The surface this nanobody covers has three parts: the loose N-terminal stretch of the target, one face of the helix that follows, and a loop from later in the chain. The target is a polymerase nucleotidyl transferase domain-containing protein from Candidatus Peregrinibacteria. All structures and binding effects here are computed, so they are plausible estimates rather than measurements.

Target sequence: MSGMTLTKRNGIKIAREFKLAVSGAGLPVIGVYLFGSLAKGKVHRWSDVDIAVVYRPFGADRLSESRIIRKRRNRFDVPMDIVCLRAEDMKNDWLGIAREVKQNGIAV

Starting nanobody: EVQLVESGGGLVQAGGSLGLSCSASGLTFSDNSFGWYRQAPGKQREFVARILIFGVEVYADTVKGRFTISRDNAKNTVYLQMNSLKPEDTAVYYCSSQRGTGRPYWGQGTLVTVSS

Computed backbone of the complex, before any changes:
Amino acid sequence: MSGMTLTKRNGIKIAREFKLAVSGAGLPVIGVYLFGSLAKGKVHRWSDVDIAVVYRPFGADRLSESRIIRKRRNRFDVPMDIVCLRAEDMKNDWLGIAREVKQNGIAV
Amino acid sequence: EVQLVESGGGLVQAGGSLGLSCSASGLTFSDNSFGWYRQAPGKQREFVARILIFGVEVYADTVKGRFTISRDNAKNTVYLQMNSLKPEDTAVYYCSSQRGTGRPYWGQGTLVTVSS
């Protein structure tokens, strides 16, 4: 991906497509958010697309659920960082990533 | 065998327009994203435009508003419409394909020359 610079608008579109991918797989998604540098409009060369998936529990543990959700990125051709949060995690004030998503995330 | 064949290159005056095509075979077209890159003599290959698997278009700053990438899944073909061409757009243009984040395949290239 040499020389490709993603914009906030590109990030929003990619996050929407990821939401369709996880929802289309039948996963119990509550919401999908673009966050991080692209969401803040701080465009950098080689910025990852930071996506948070908020979901209801469906598997044995958070690790197994996260692997299933993250697998949906296999078809995407940009670097993506997928953060998987159970709905309860969004209520945890000690979880910094949940605060970041709430404060600066863009719901898609 | 994956093959990407570019066409449509040629000589055009500054301010003019030119359309490039990239015909793809040996791959599942709908499973791939495609891009255009260019290389001027003595310079590194640089990104021009990419169309992701779901239709998201990404452009280099130097071509935004002038170039448009598109794809036709029925024809297994990727296009680059180039408008308002400048002498600095002179380069060999390469089509690329990529499945996921894997290594891309490349075509042989097509020469675009923009005269001042």

Numbering runs sequentially along each chain, without an antibody scheme. At the outset, the binder's F47, R50 and V58 lie against target M4, its CDR2 reaches the helix at K13, I14 and E17, and its CDR1 meets the loop at R75 and D77. Each round alters the binder and is compared with the baseline, the best design so far.

Round 1 makes G100->P in CDR3, where the glycine grazes target N74, F76 and D77. The substitution is predicted to be very unfavorable for binding, and no reliable pose emerges. Proline's ring may forbid a backbone shape that glycine allows, or crowd the target loop.

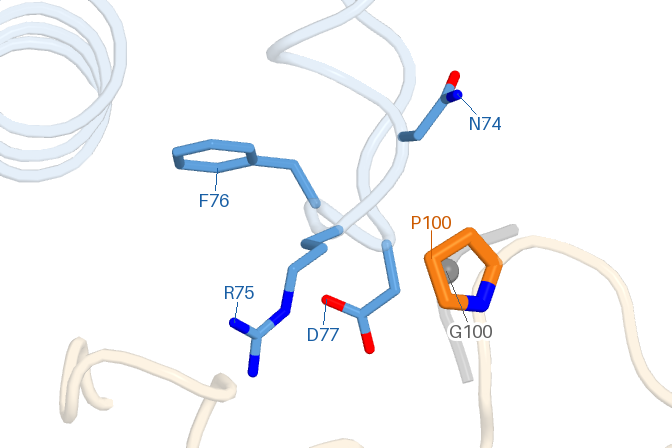
G100->P beside target N74, R75, F76 and D77, with the old side chain gray, the new one orange and target residues blue. These views use one predicted model apiece and draw its polar contacts as dashes; the discussion ignores those that don't recur across predictions.

Round 2 makes V56->I in CDR2, where the valine rests on K13 and I14 of the target helix. With this substitution, predicted binding improves, and I56 joins the baseline. Isoleucine keeps both partners, and its extra carbon probably fits more snugly against I14 and the nonpolar stem of K13.

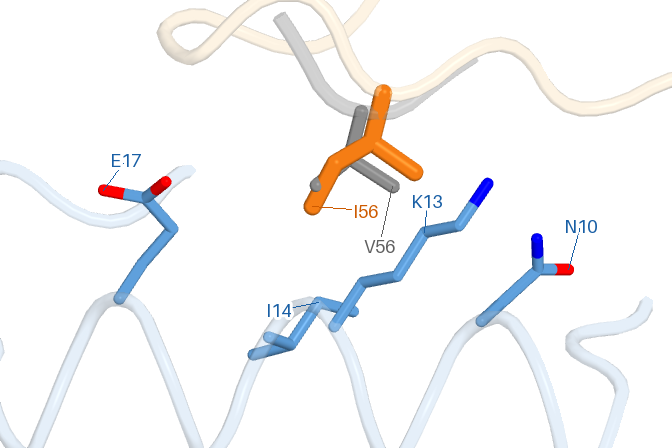
V56->I with target N10, K13, I14 and E17.

Round 3 tries L52->F, replacing a CDR2 leucine that sits against target D77 and V78. The modelled complex is much weaker and has no dependable pose. The rigid ring may be too bulky for the space leucine occupies.

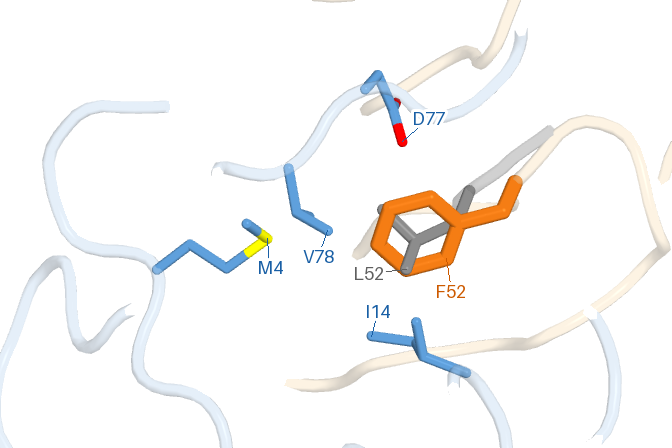
L52->F among target M4, I14, D77 and V78.

Round 4 replaces the same leucine with L52->R. The calculation suggests far poorer binding, and the binder cannot be placed with confidence. Arginine could in principle pair with target D77, but a long, charged side chain seems ill suited to the nonpolar surroundings of V78.

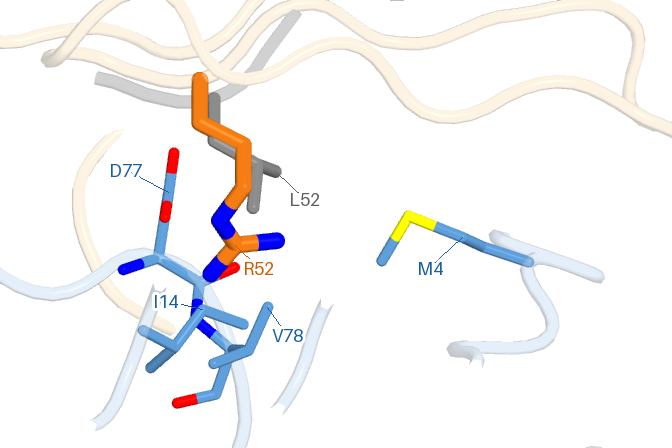
L52->R, overlaid on the baseline pose, with target M4, I14, D77 and V78.

Round 5 makes T101->E in CDR3, where the threonine contacts target V78 and P79. Against the baseline, predicted binding is judged far worse, with no settled pose. A likely reason is that glutamate brings a negative charge onto two nonpolar residues, close to the target's acidic D77.

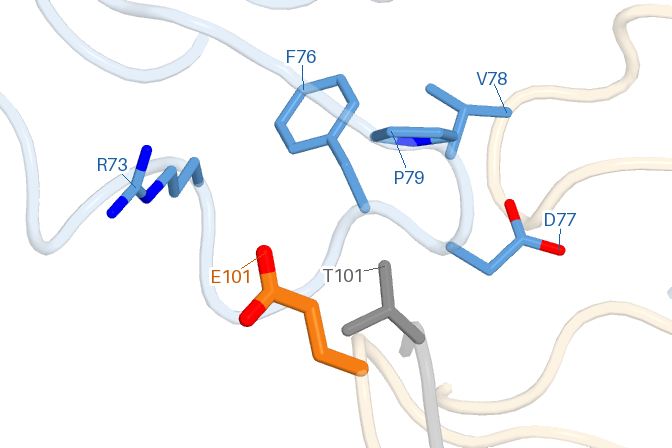
T101->E near target R73, F76, D77, V78 and P79.

Round 6 combines E57->K with T101->E. The binder's E57 only brushes target N10, while T101 lies on V78 and P79. The pair is predicted to be strongly unfavorable, again leaving the pose uncertain. T101->E alone does similar damage, so we learn only that the lysine does not rescue it.

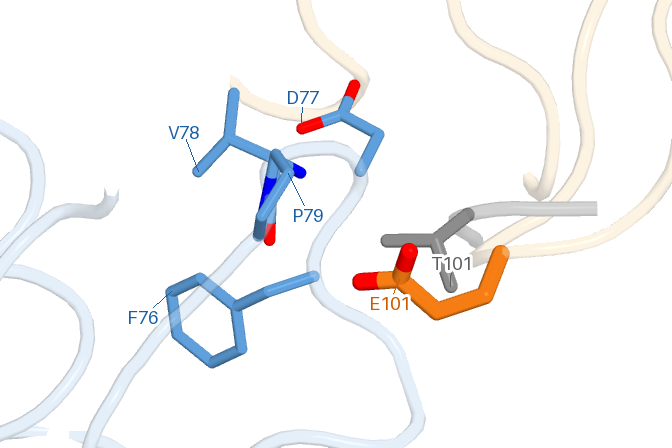
T101->E, overlaid on the baseline pose, with target F76, D77, V78 and P79.

Round 7 tries T101->M at that same contact with target V78 and P79. Predicted binding improves, and M101 is carried forward. Methionine keeps both contacts and also reaches D77. Its flexible, uncharged side chain can probably drape along the loop and cover more surface than threonine.

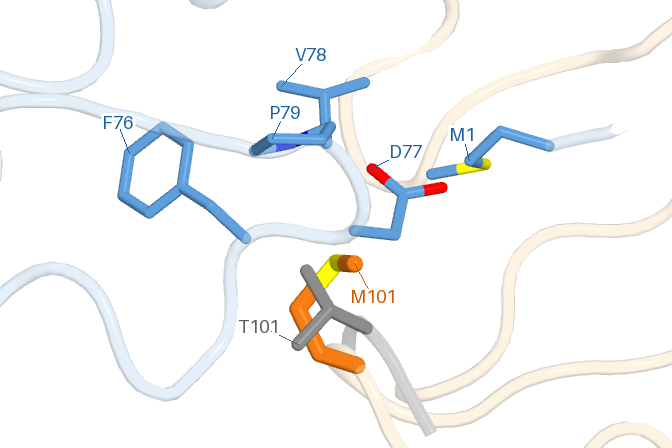
T101->M with target M1, F76, D77, V78 and P79.

Round 8 pairs S33->D with M101->L. The CDR1 serine hydrogen-bonds to target D77, and the methionine spans D77, V78 and P79. The computed complex is much weaker and lacks a trustworthy pose. Aspartate would set one negative charge against another, and branched leucine may fit less well than methionine, but their effects cannot be separated.

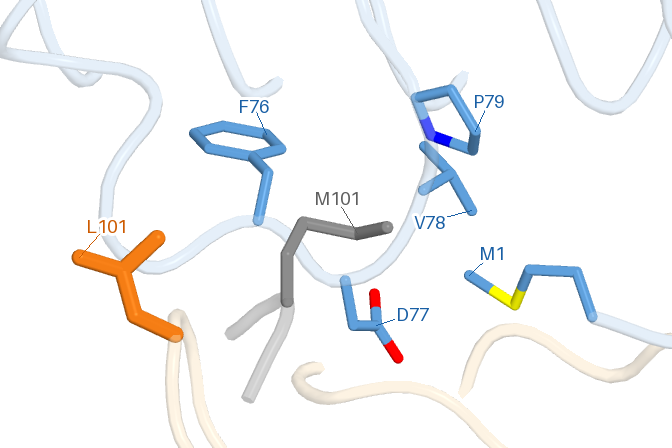
M101->L, overlaid on the baseline pose, with target M1, F76, D77, V78 and P79.

Round 9 makes I53->L and F54->R in CDR2. The isoleucine lightly touches target R75 and D77, and the phenylalanine leans on E17 and F76. The prediction points to poorer binding, so the baseline stands. Yet L53 contacts D77 and forms a backbone hydrogen bond to it, while R54 keeps both partners and adds a salt bridge to E17. These contacts do not explain the decline, a reminder that a new salt bridge need not be a net gain.

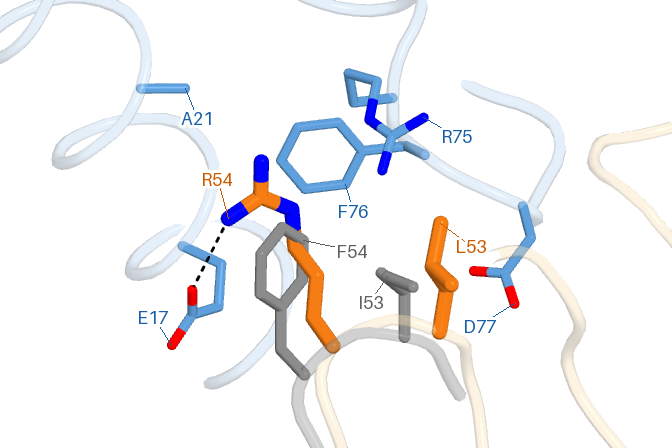
F54->R and I53->L with target E17, A21, R75, F76 and D77.

Round 10 combines F54->V with E57->L, replacing the ring on target E17 and F76 and the glutamate that skims N10. Predicted binding is judged better, and both substitutions enter the baseline. V54 still touches E17 and F76, whereas L57 has no consistent target contact. Elsewhere, the binder's L52 gains target M4, and its D31 loses a salt bridge to target R75. The smaller valine may let CDR2 settle differently, though neither substitution can take the credit alone.

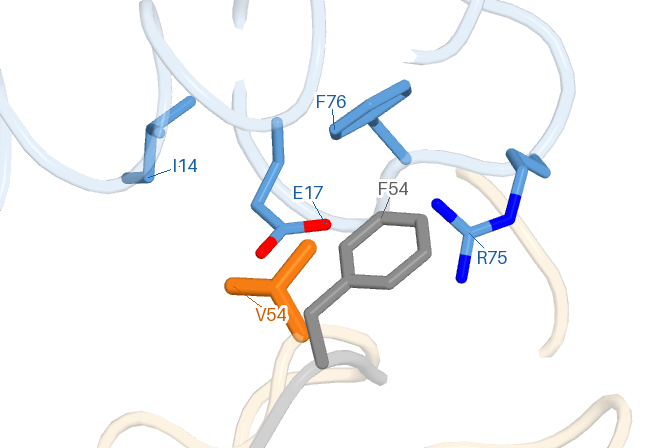
F54->V with target I14, E17, R75 and F76.

Round 11 makes Q98->R in CDR3, where the glutamine is at the edge of contact with target D77. The substitution is predicted to be unfavorable and is dropped. Arginine lies against M1 at the target's N-terminus and forms no salt bridge with D77, so it may be adding charge and bulk for little return.

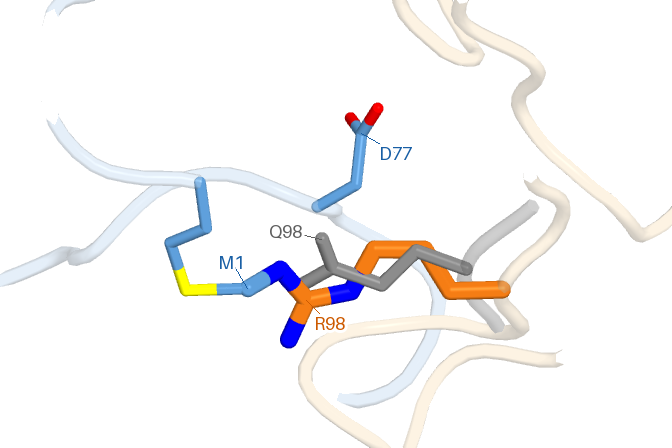
Q98->R with target M1 and D77.

Round 12 tries M101->F, replacing the methionine on target D77, V78 and P79. Predicted binding declines sharply, although phenylalanine touches the same three residues. The binder's Y37 and P104 gain target M1 and its V58 gains L6, while I56 loses a contact it has picked up with N10. These distant changes suggest that the stiff ring shifts the whole binder into a poorer fit.

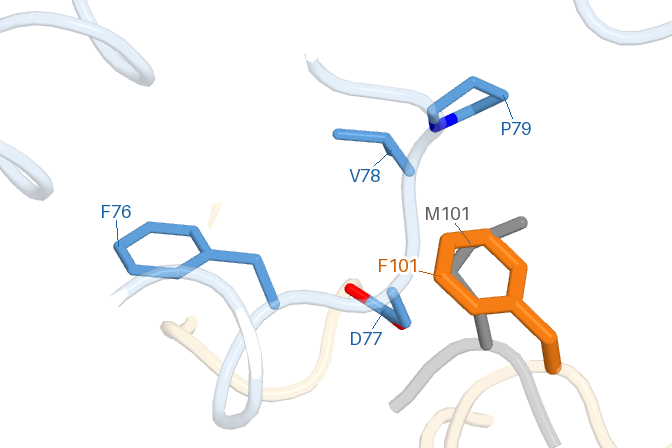
M101->F with target F76, D77, V78 and P79.

Round 13 pairs L52->D with Q98->R. The leucine now touches target M4, D77 and V78, and the glutamine just reaches D77. The modelled complex is much weaker, with no convincing pose. Q98->R alone costs less, which points to the aspartate as a likely source of the further loss.

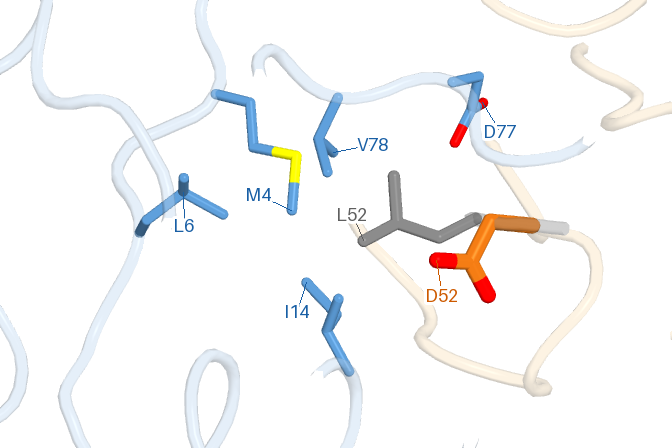
L52->D with target M4, L6, I14, D77 and V78.

Round 14 makes G100->D, where the glycine skirts the target from N74 to D77. The calculation suggests far poorer binding. Aspartate makes the same faint contacts, with no salt bridge to R75. The binder's L52 gains target I14 and its V58 gains L6, while I56 loses N10. Repulsion from D77 is possible, but given the proline result, this position may simply need glycine's small size or backbone freedom.

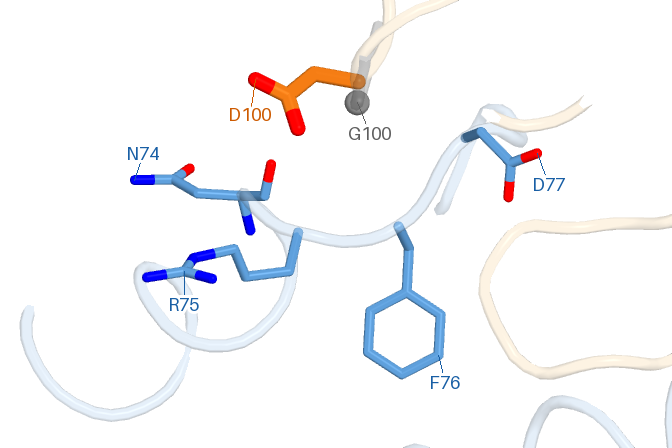
G100->D beside target N74, R75, F76 and D77.

Round 15 tests L52->D by itself, removing the leucine from target M4, D77 and V78. Predicted binding is judged far worse, and the pose is unresolved, so this substitution is enough to account for round 13. Aspartate probably gives up nonpolar packing while also repelling D77.

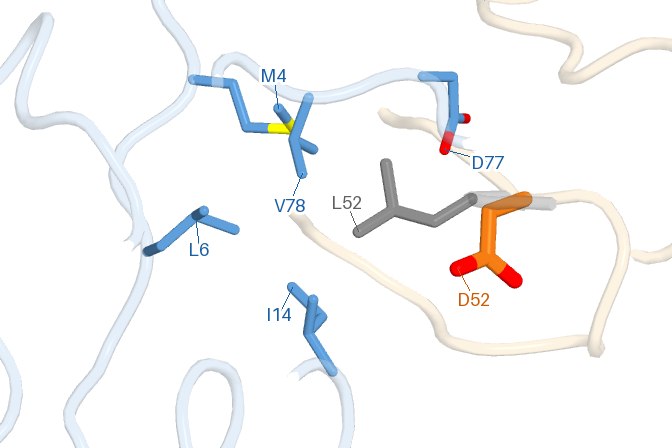
L52->D, overlaid on the baseline pose, with target M4, L6, I14, D77 and V78.

Round 16 combines S33->M with I53->V. Both old residues contact target D77 and hydrogen-bond to it, I53 through its backbone. The pair is predicted to be very unfavorable, and no reliable pose emerges. Methionine lacks serine's hydroxyl and needs more room, while valine could keep a backbone bond. That makes position 33 the likelier cause, although neither change is tested alone.

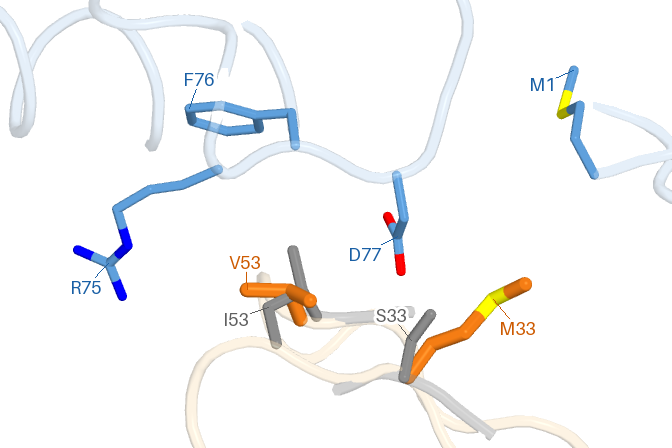
I53->V and S33->M with target M1, R75, F76 and D77.

The best design overall is the baseline from round 10, carrying F54->V, V56->I, E57->L and T101->M. It is predicted to bind far better than the start, with a confidently modelled interface.

Final nanobody: EVQLVESGGGLVQAGGSLGLSCSASGLTFSDNSFGWYRQAPGKQREFVARILIVGILVYADTVKGRFTISRDNAKNTVYLQMNSLKPEDTAVYYCSSQRGMGRPYWGQGTLVTVSS

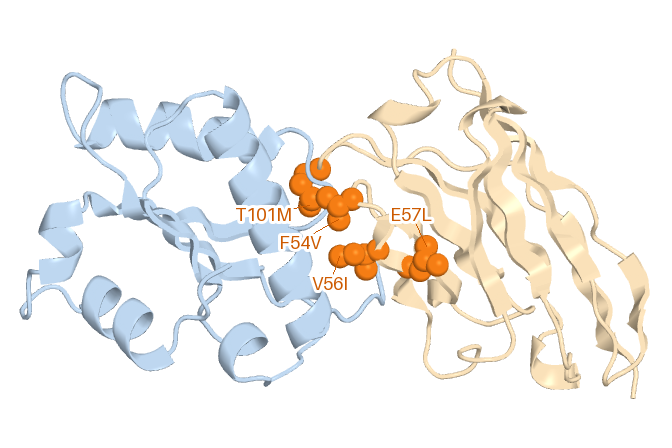
The whole final complex, with the target pale blue, the binder pale orange and the side chains that differ from the start as orange spheres.

The predictions favor a binder that surrounds target D77 with polar partners: the S33 hydroxyl, the I53 backbone and a salt bridge from R50. Around that center, they favor moderately sized nonpolar side chains. These are leucine at 52 against target M4 and V78, isoleucine at 56 along the helix at N10, K13 and I14, and flexible methionine at 101 across D77, V78 and P79. Valine at 54 appears sufficient for target E17 and F76, though it is tested only together with L57. The binder's F47 and V58 help cover target M4 but are never varied.

The predictions also favor keeping glycine at 100 and, less certainly, serine at 33. They argue against acidic residues near target D77, phenylalanine at 52 or 101, and arginine at 52 or 98. On this surface, a close fit appears to matter more than added bulk or charge.